# Side-chain changes in a nanobody modelled against a ParE-like toxin domain

A tryptophan on a helix near the N-terminus is the most distinctive residue of this site, which lies on a ParE-like toxin domain-containing protein from the PVC group. Around it are other aromatic residues, acidic and basic helix side chains, and a short N-terminal strand. The binder is a nanobody (VHH), numbered sequentially along its chain rather than by an antibody convention. All structures and effects on binding described here are computed predictions, not laboratory measurements.

Target sequence: MTSHALKSFWKCYDKLPAHIQKLADKNFALFKGNPWHPSLGFSKKGEIYTVEIGRSYRALARERNGHYYWFWIGTHEEYNKFQF

Starting nanobody: QVQLVESGGGSVQAGGSLRLSCAASGRLFFLEAAAWFRQAPGKERENVAVIRWDGGSTYYAESVKGRFTISRDNAKNTVYLQMNSLKPEDTAVYYCAALRSDLDGITDPENYDYWGQGTQVTVSS

In silico complex, binder last:
């Protein structure tokens, strides 16, 4: 599974606590190997794909031509306010 | 953090060969590309070669095409630059760099997020 990260993703990522950054790294490595790994909670809402980063964080992507472009990562509370 | 450590620089006569290595460590997920740049005294840093992290597609500056080869060993997280048919104008400090963001300007040093310390290559006539 081919993934890319946009500059907007990295701006969000750089603000995360270090332990969440590590968990994100682990989960994106799992996504590359198997996006359906049970711990990822990979799903689509509208045109946006999501994965879980622990209980409290989510990452968002758009898909084009079989490639995933991750544009945001943040708290589950921020995610709940997102308009899909 | 990503750390990049170059090795393999040195002095050679024109026509000789060198192989540079760049060992990458740290948080390596999502690396988009690795590249070699070089900077001669009084000149701007310029791209030499780029290799995409996934798929391994490559780009070369016109001045090195056919003489230099960039490659990557996934198991060792190491990027190489094989430099053949070296010329005095190849004399420079060579830098390994890594790009984490998806973007179009893969030859622009300002877009690269991580840099090694550099290794000197000197080619005498």
């Amino acid at each position: 599974m081919t993934s890319h990260a946009l500059k907007s993703f990295w701006k969000c990522y750089d603000k995360l606590p270090a332990h969440i950054q590590k968990l994100a790294d682990k989960n994106f490595a799992l996504f590359k190997g198997n996006p359906w790994h049970p711990s990822l909670g990979f799903s689509k809402k509208g045109e946006i794909y999501t994965v879980e980063i622990g209980r409290s964080y989510r990452a968002l992507a758009r898909e084009r031509n079989g490639h995933y472009y991750w544009f945001w990562i943040g708290t589950h509370e921020e995610y709940n306010k997102f308009q899909f | 953090q990503v750390q990049l450590v170059e090795s393999g620089g040195g002095s050679v006569q024109a026509g000789g060969s060198l192989r540079l290595s760049c060992a990458a460590s740290g948080r390596l997920f999502f690396l988009e590309a690795a590249a070699w740049f070089r900077q001669a005294p009084g000149k701007e840093r310029e791209n030499v070669a780029v290799i995409r992290w996934d798929g391994g597609s490559t780009y070369y500056a016109e001045s090195v095409k056919g003489r230099f080869t960039i490659s990557r060993d996934n198991a060792k997280n190491t990027v190489y630059l094989q430099m053949n048919s070296l010329k005095p104008e190849d004399t420079a400090v060579y830098y390994c760099a890594a790009l984490r963001s998806d973007l179009d300007g893969i030859t622009d040093p300002e877009n690269y997020d991580y840099w090694g310390q550099g290794t000197q290559v000197t080619v005498s006539s």

The starting model uses two binder loops. In CDR1, R27 and F29 lie by target D25, F30 rests against target A5, F9, W10, F28 and W70, and E32 hydrogen-bonds to target H4. In CDR3, R100 to L103 run past the target's N-terminal strand and the helix bearing W10. Each step makes one change to the current lead, initially this starting design, and is compared with that lead.

## Step 1: L103R

With L103R in CDR3, the nanobody is much less likely to bind, by the model. The leucine lies against target K7, whereas the arginine variant cannot be placed reliably on the target. Leucine suits the hydrocarbon stem of a lysine, and a positive charge there may be repelled by its tip. L103 stays.

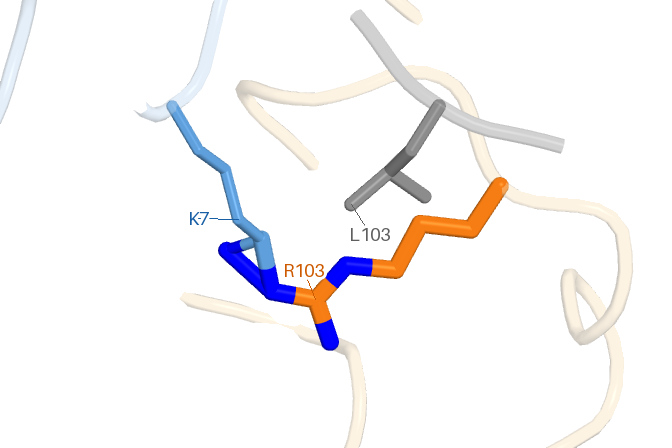
Binder change L103R beside target K7, with the old side chain in gray, the new one in orange and target residues in blue. These views use one predicted model apiece and draw its polar contacts as dashes; some don't hold up in repeat predictions, and the text doesn't count them.

## Step 2: R100I

R100I, also in CDR3, underperforms in silico. The arginine rests against target W10, forms a backbone hydrogen bond with it and makes a salt bridge to target D14. With isoleucine, the binding mode becomes uncertain. A short, branched hydrocarbon cannot pair with aspartate, which plausibly contributes to the loss. The change is dropped.

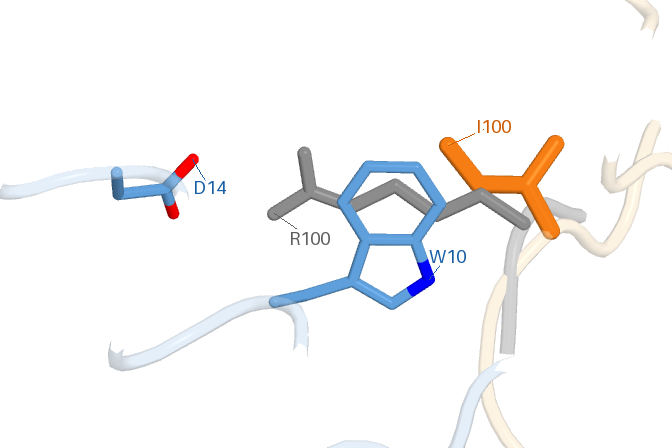
Binder change R100I with target W10 and D14.

## Step 3: S101R

S101R is predicted to be severely damaging. This CDR3 serine only grazes target A5, K7 and W10, and the arginine variant yields no dependable complex. Light contact need not mean spare room: arginine may be too long for the space, and it would bring another positive charge near K7. Serine is retained.

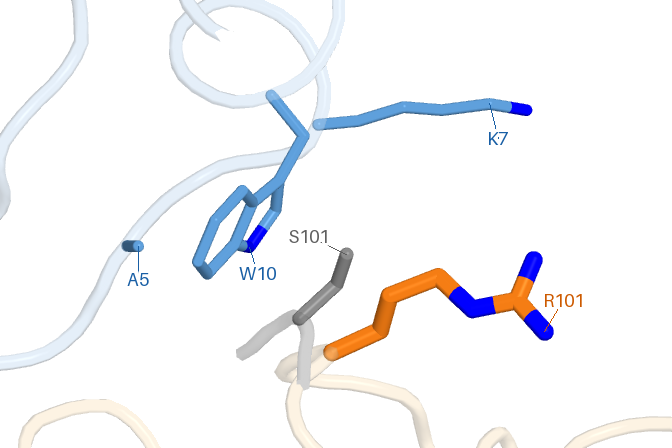
Binder change S101R among target A5, K7 and W10.

## Step 4: S101Y

Predicted affinity is lower with S101Y. The serine's faint contacts give way to a complex that the model cannot settle. Since tyrosine is neutral, charge cannot explain both results at this position, and bulk is the likelier shared cause. The current lead is still the starting design.

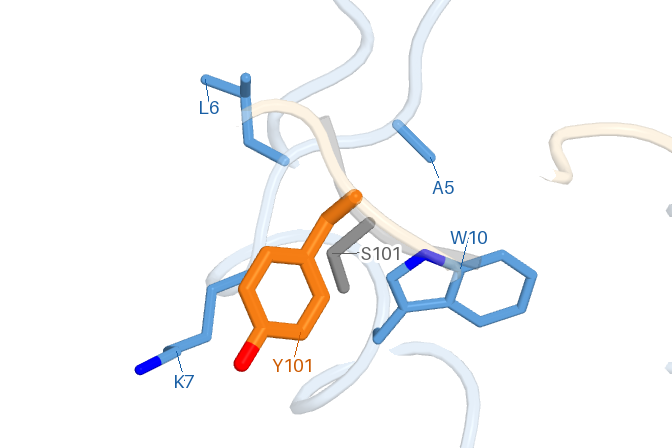
Binder change S101Y with target A5, L6, K7 and W10.

## Step 5: F29L

F29L in CDR1 is predicted to weaken binding sharply. The phenylalanine contacts target D25 and F28, while the leucine variant has no well-defined position on the target. Leucine remains hydrophobic, so the result suggests that the size or flat face of a ring matters beside F28. F29 is kept.

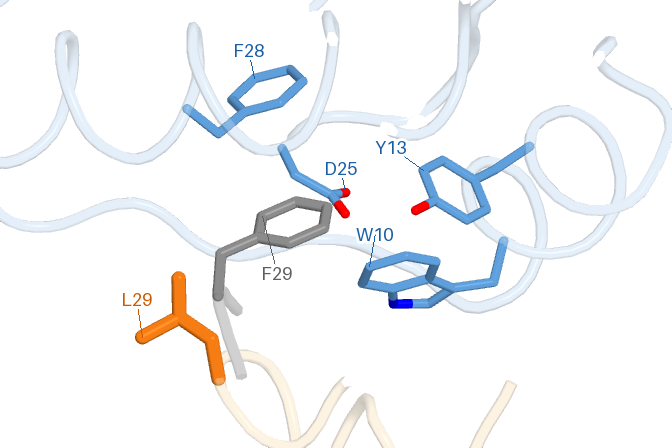
Binder change F29L near target W10, Y13, D25 and F28.

## Step 6: S101T

S101T outperforms the current lead in silico. Where serine brushes target A5, K7 and W10, threonine sits firmly against L6, K7 and W10. In CDR1, binder F30 and E32 also gain close contact with target H4. The added methyl group probably fills a small gap while preserving the hydroxyl, and branching may steady the loop. T101 is carried forward.

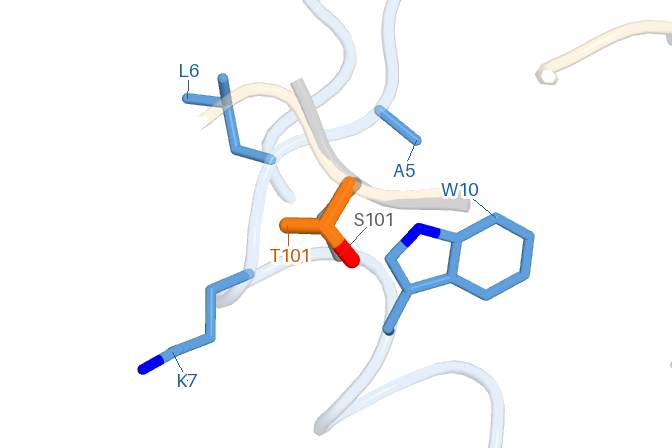
Binder change S101T with target A5, L6, K7 and W10.

## Step 7: D102Y

D102Y in CDR3 is predicted to strengthen binding greatly. Both residues lie against target H4, L6 and Y69 and form a main-chain hydrogen bond with target A5, so the identity of the partners does not explain the gain. A ring may cover this aromatic and aliphatic patch better, while avoiding the cost of stripping water from a carboxylate. Y102 joins T101 in the current lead.

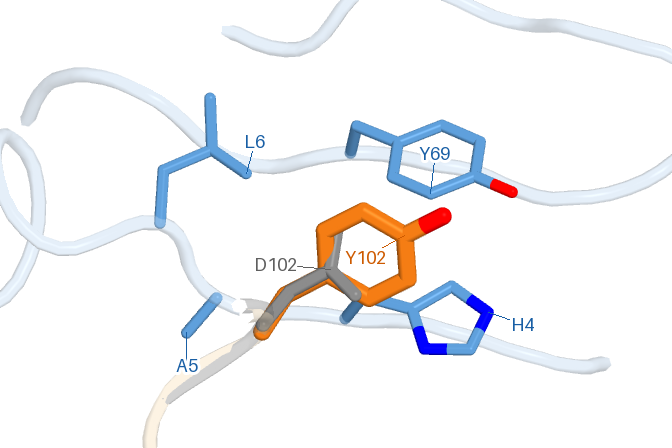
Binder change D102Y against target H4, A5, L6 and Y69.

## Step 8: Y102E

Y102E makes the nanobody less likely to bind, by the model. Glutamate keeps the main-chain bond to target A5 and the contacts with H4 and Y69, but loses L6. As with aspartate, an acid seems a poorer match than a ring for this largely nonpolar patch. Tyrosine remains.

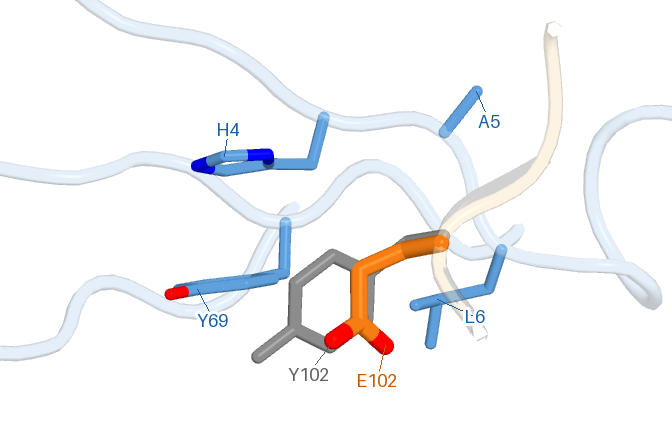
Binder change Y102E with target H4, A5, L6 and Y69.

## Step 9: E32F

E32F in CDR1 underperforms by a wide margin in silico. The glutamate lies against target H4 and hydrogen-bonds to it, and the phenylalanine variant gives no trustworthy arrangement of the two chains. Histidine can stack with rings, but from this position it appears to need a polar partner. Crowding could also contribute. E32 is retained.

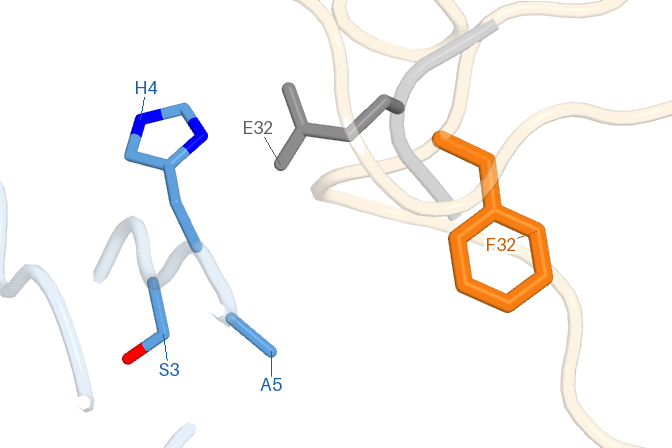
Binder change E32F near target S3, H4 and A5, with the variant superposed on the earlier design's pose.

## Step 10: Y102F

Y102F is predicted to be tolerated, with essentially no gain or loss. Phenylalanine reproduces the tyrosine's contacts with target H4, L6 and Y69, along with the main-chain bond to A5. The hydroxyl thus appears dispensable, pointing to the ring as the useful feature. The current lead keeps Y102.

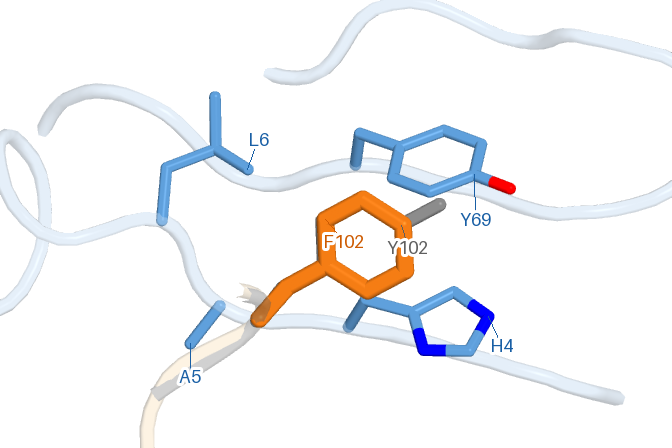
Binder change Y102F with target H4, A5, L6 and Y69.

## Step 11: R100E

Predicted affinity is much lower with R100E. The arginine's interactions with target W10 and D14 disappear, glutamate finds no consistent partner, and the nanobody shifts on the target. Reversing the charge would turn attraction to D14 into repulsion, a plausible cause of the displacement. The change is discarded.

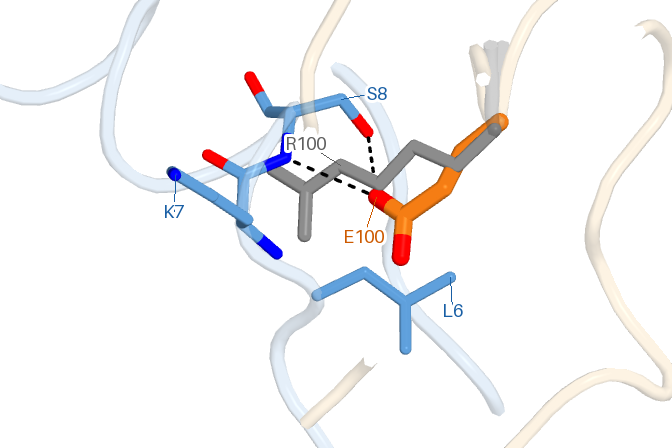
Binder change R100E near target L6, K7 and S8, with the old binder superposed on the new pose.

## Step 12: T101V

T101V is predicted to weaken binding. Threonine and valine both lie against target K7 and W10 in this comparison, so the contacts offer no explanation. The two are nearly the same shape, which suggests that the hydroxyl contributes, perhaps through water or the loop's own conformation. T101 stays.

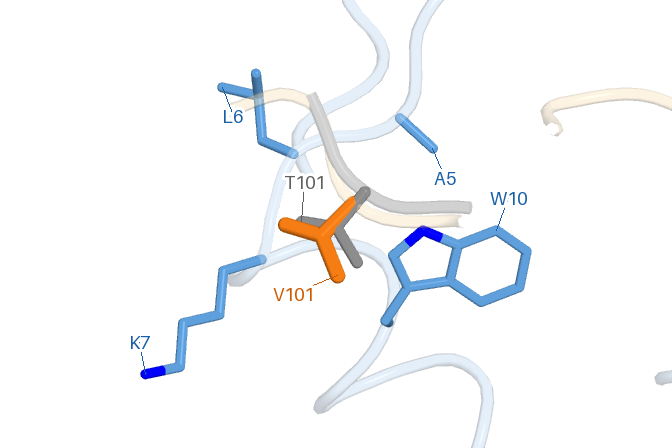
Binder change T101V with target A5, L6, K7 and W10.

## Step 13: R27F

R27F in CDR1 is predicted to be advantageous. In the current lead, the arginine touches target W10 and D25 and forms a salt bridge with D25. Phenylalanine gives up that bridge and the W10 contact, stays against D25 and reaches target F28. An ion pair that must compete with water may be worth less here than contact between rings. F27 is carried forward with T101 and Y102.

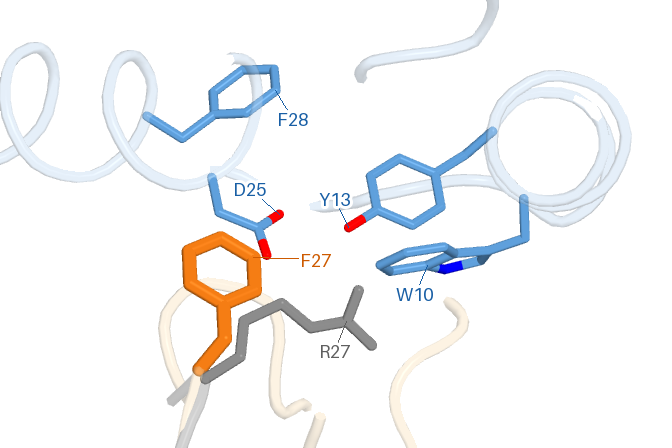
Binder change R27F among target W10, Y13, D25 and F28.

## Step 14: F29Y

F29Y leaves predicted affinity about the same. By now, binder F29 lies against target S3, F28 and K32. Tyrosine preserves these contacts and adds hydrogen bonds to target S3 and the backbone of M1, which may merely replace bonds to water. Together with F29L, this suggests that the ring is what matters. F29 remains in place.

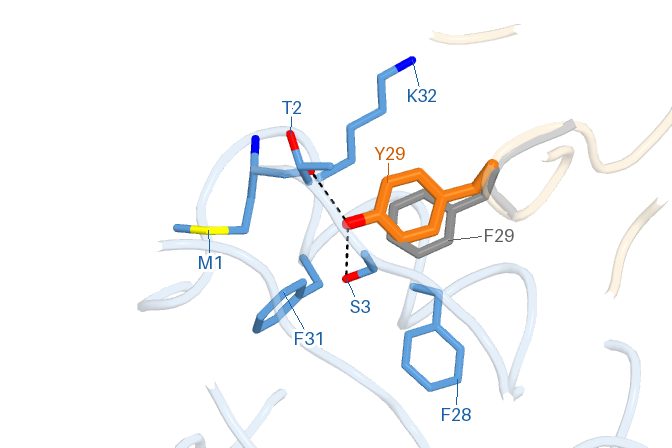
Binder change F29Y with target M1, T2, S3, F28, F31 and K32.

## Step 15: P109A

The CDR3 change P109A is predicted to be neutral. Neither proline nor alanine makes persistent contact with the target. Proline can restrain a loop from a distance, but the model gives no sign that the interface depends on this one. The current lead is unchanged.

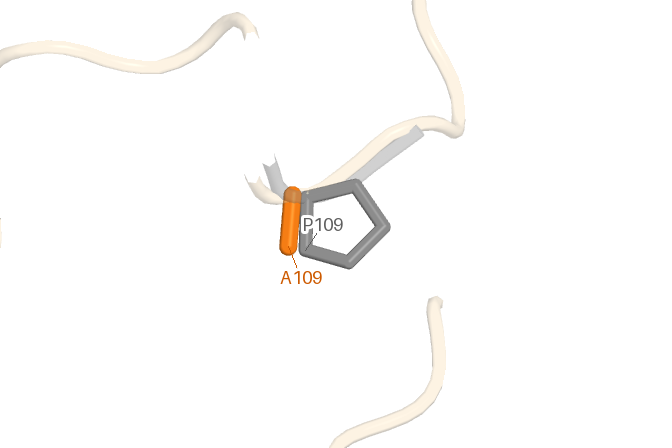
Binder change P109A, with no target residue near enough to be drawn.

## Step 16: Y102D

Y102D, which restores the starting residue, is predicted to be highly damaging. The tyrosine's contacts with target H4, L6 and Y69 and its main-chain bond to A5 dwindle to a glancing touch on A5. Next door, binder T101 exchanges its packing against target W10 for a hydrogen bond. The result mirrors step 7 and suggests that the ring helps to seat this part of CDR3. Y102 is kept.

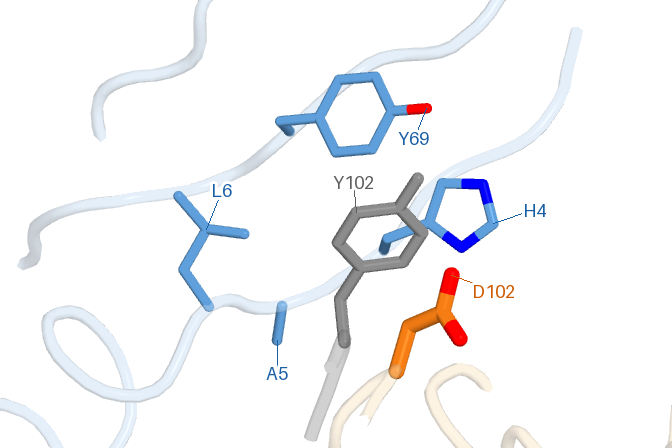
Binder change Y102D with target H4, A5, L6 and Y69.

## Step 17: A34M

A34M, at the end of CDR1, performs on a par with the current lead in silico. Neither side chain engages the target consistently. The larger methionine seems to be accommodated without helping the interface, and it is not adopted.

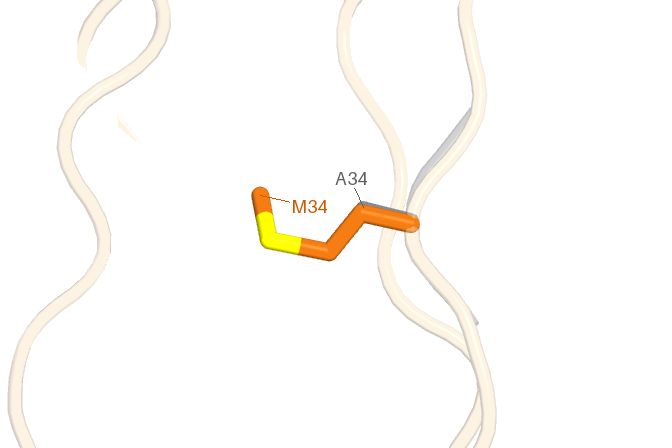
Binder change A34M, which has no target residue close enough to show.

## Step 18: R100H

R100H lowers predicted affinity. Histidine still rests against target W10 and keeps the backbone hydrogen bond, but the salt bridge to target D14 is gone. Shorter and mostly uncharged at neutral pH, it gives the clearest indication that the bridge matters, in agreement with the isoleucine and glutamate results. R100 is retained.

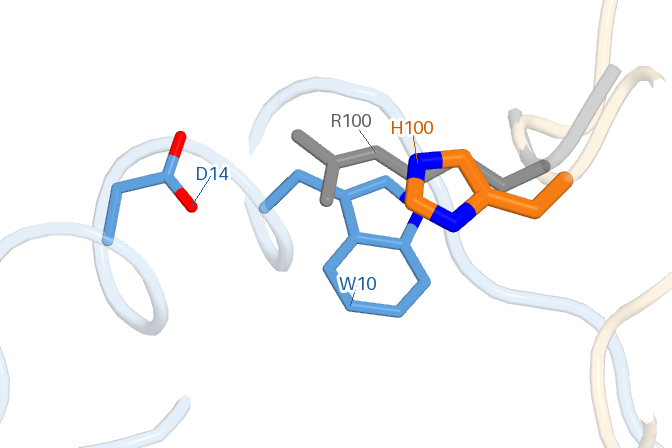
Binder change R100H with target W10 and D14.

## The resulting design

The best design overall is R27F+S101T+D102Y. It far outperforms the starting nanobody in silico, and its interface is modelled with confidence. Of its changes, D102Y gives the largest predicted gain.

Final nanobody: QVQLVESGGGSVQAGGSLRLSCAASGFLFFLEAAAWFRQAPGKERENVAVIRWDGGSTYYAESVKGRFTISRDNAKNTVYLQMNSLKPEDTAVYYCAALRTYLDGITDPENYDYWGQGTQVTVSS

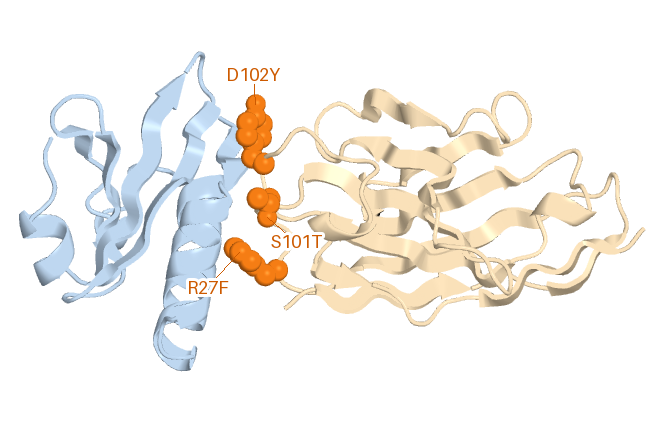
The whole final complex, with the target in pale blue, the binder in pale orange and side chains that differ from the start as orange spheres.

## What the predictions favor at this site

In CDR1, the predictions favor aromatic side chains around target F28: phenylalanine at binder position 27, and phenylalanine or tyrosine, rather than leucine, at 29. Binder F30 lies at the centre, against target S3, H4, A5, F9, W10, F28 and W70, although its importance is inferred from contacts alone because it is never varied. Position 32 favors glutamate, a hydrogen-bond partner for target H4, over phenylalanine.

In CDR3, the model prefers arginine at 100, spanning target W10 and D14. Position 101 favors threonine, small and hydroxyl-bearing, beside target L6, K7 and W10. Position 102 favors tyrosine or phenylalanine against target H4, L6 and Y69, with its main chain bonded to A5. Leucine is preferred to arginine at 103, while the changes tried at 34 and 109 make little difference.

The predictions argue against bulk at 101, an acid at 100 or 102, and added positive charge near target K7. They also value polar contacts unequally: the salt bridge to target D14 appears worth keeping, the one to D25 can be traded for aromatic contact, and extra hydrogen bonds at the target's N-terminus bring no evident gain.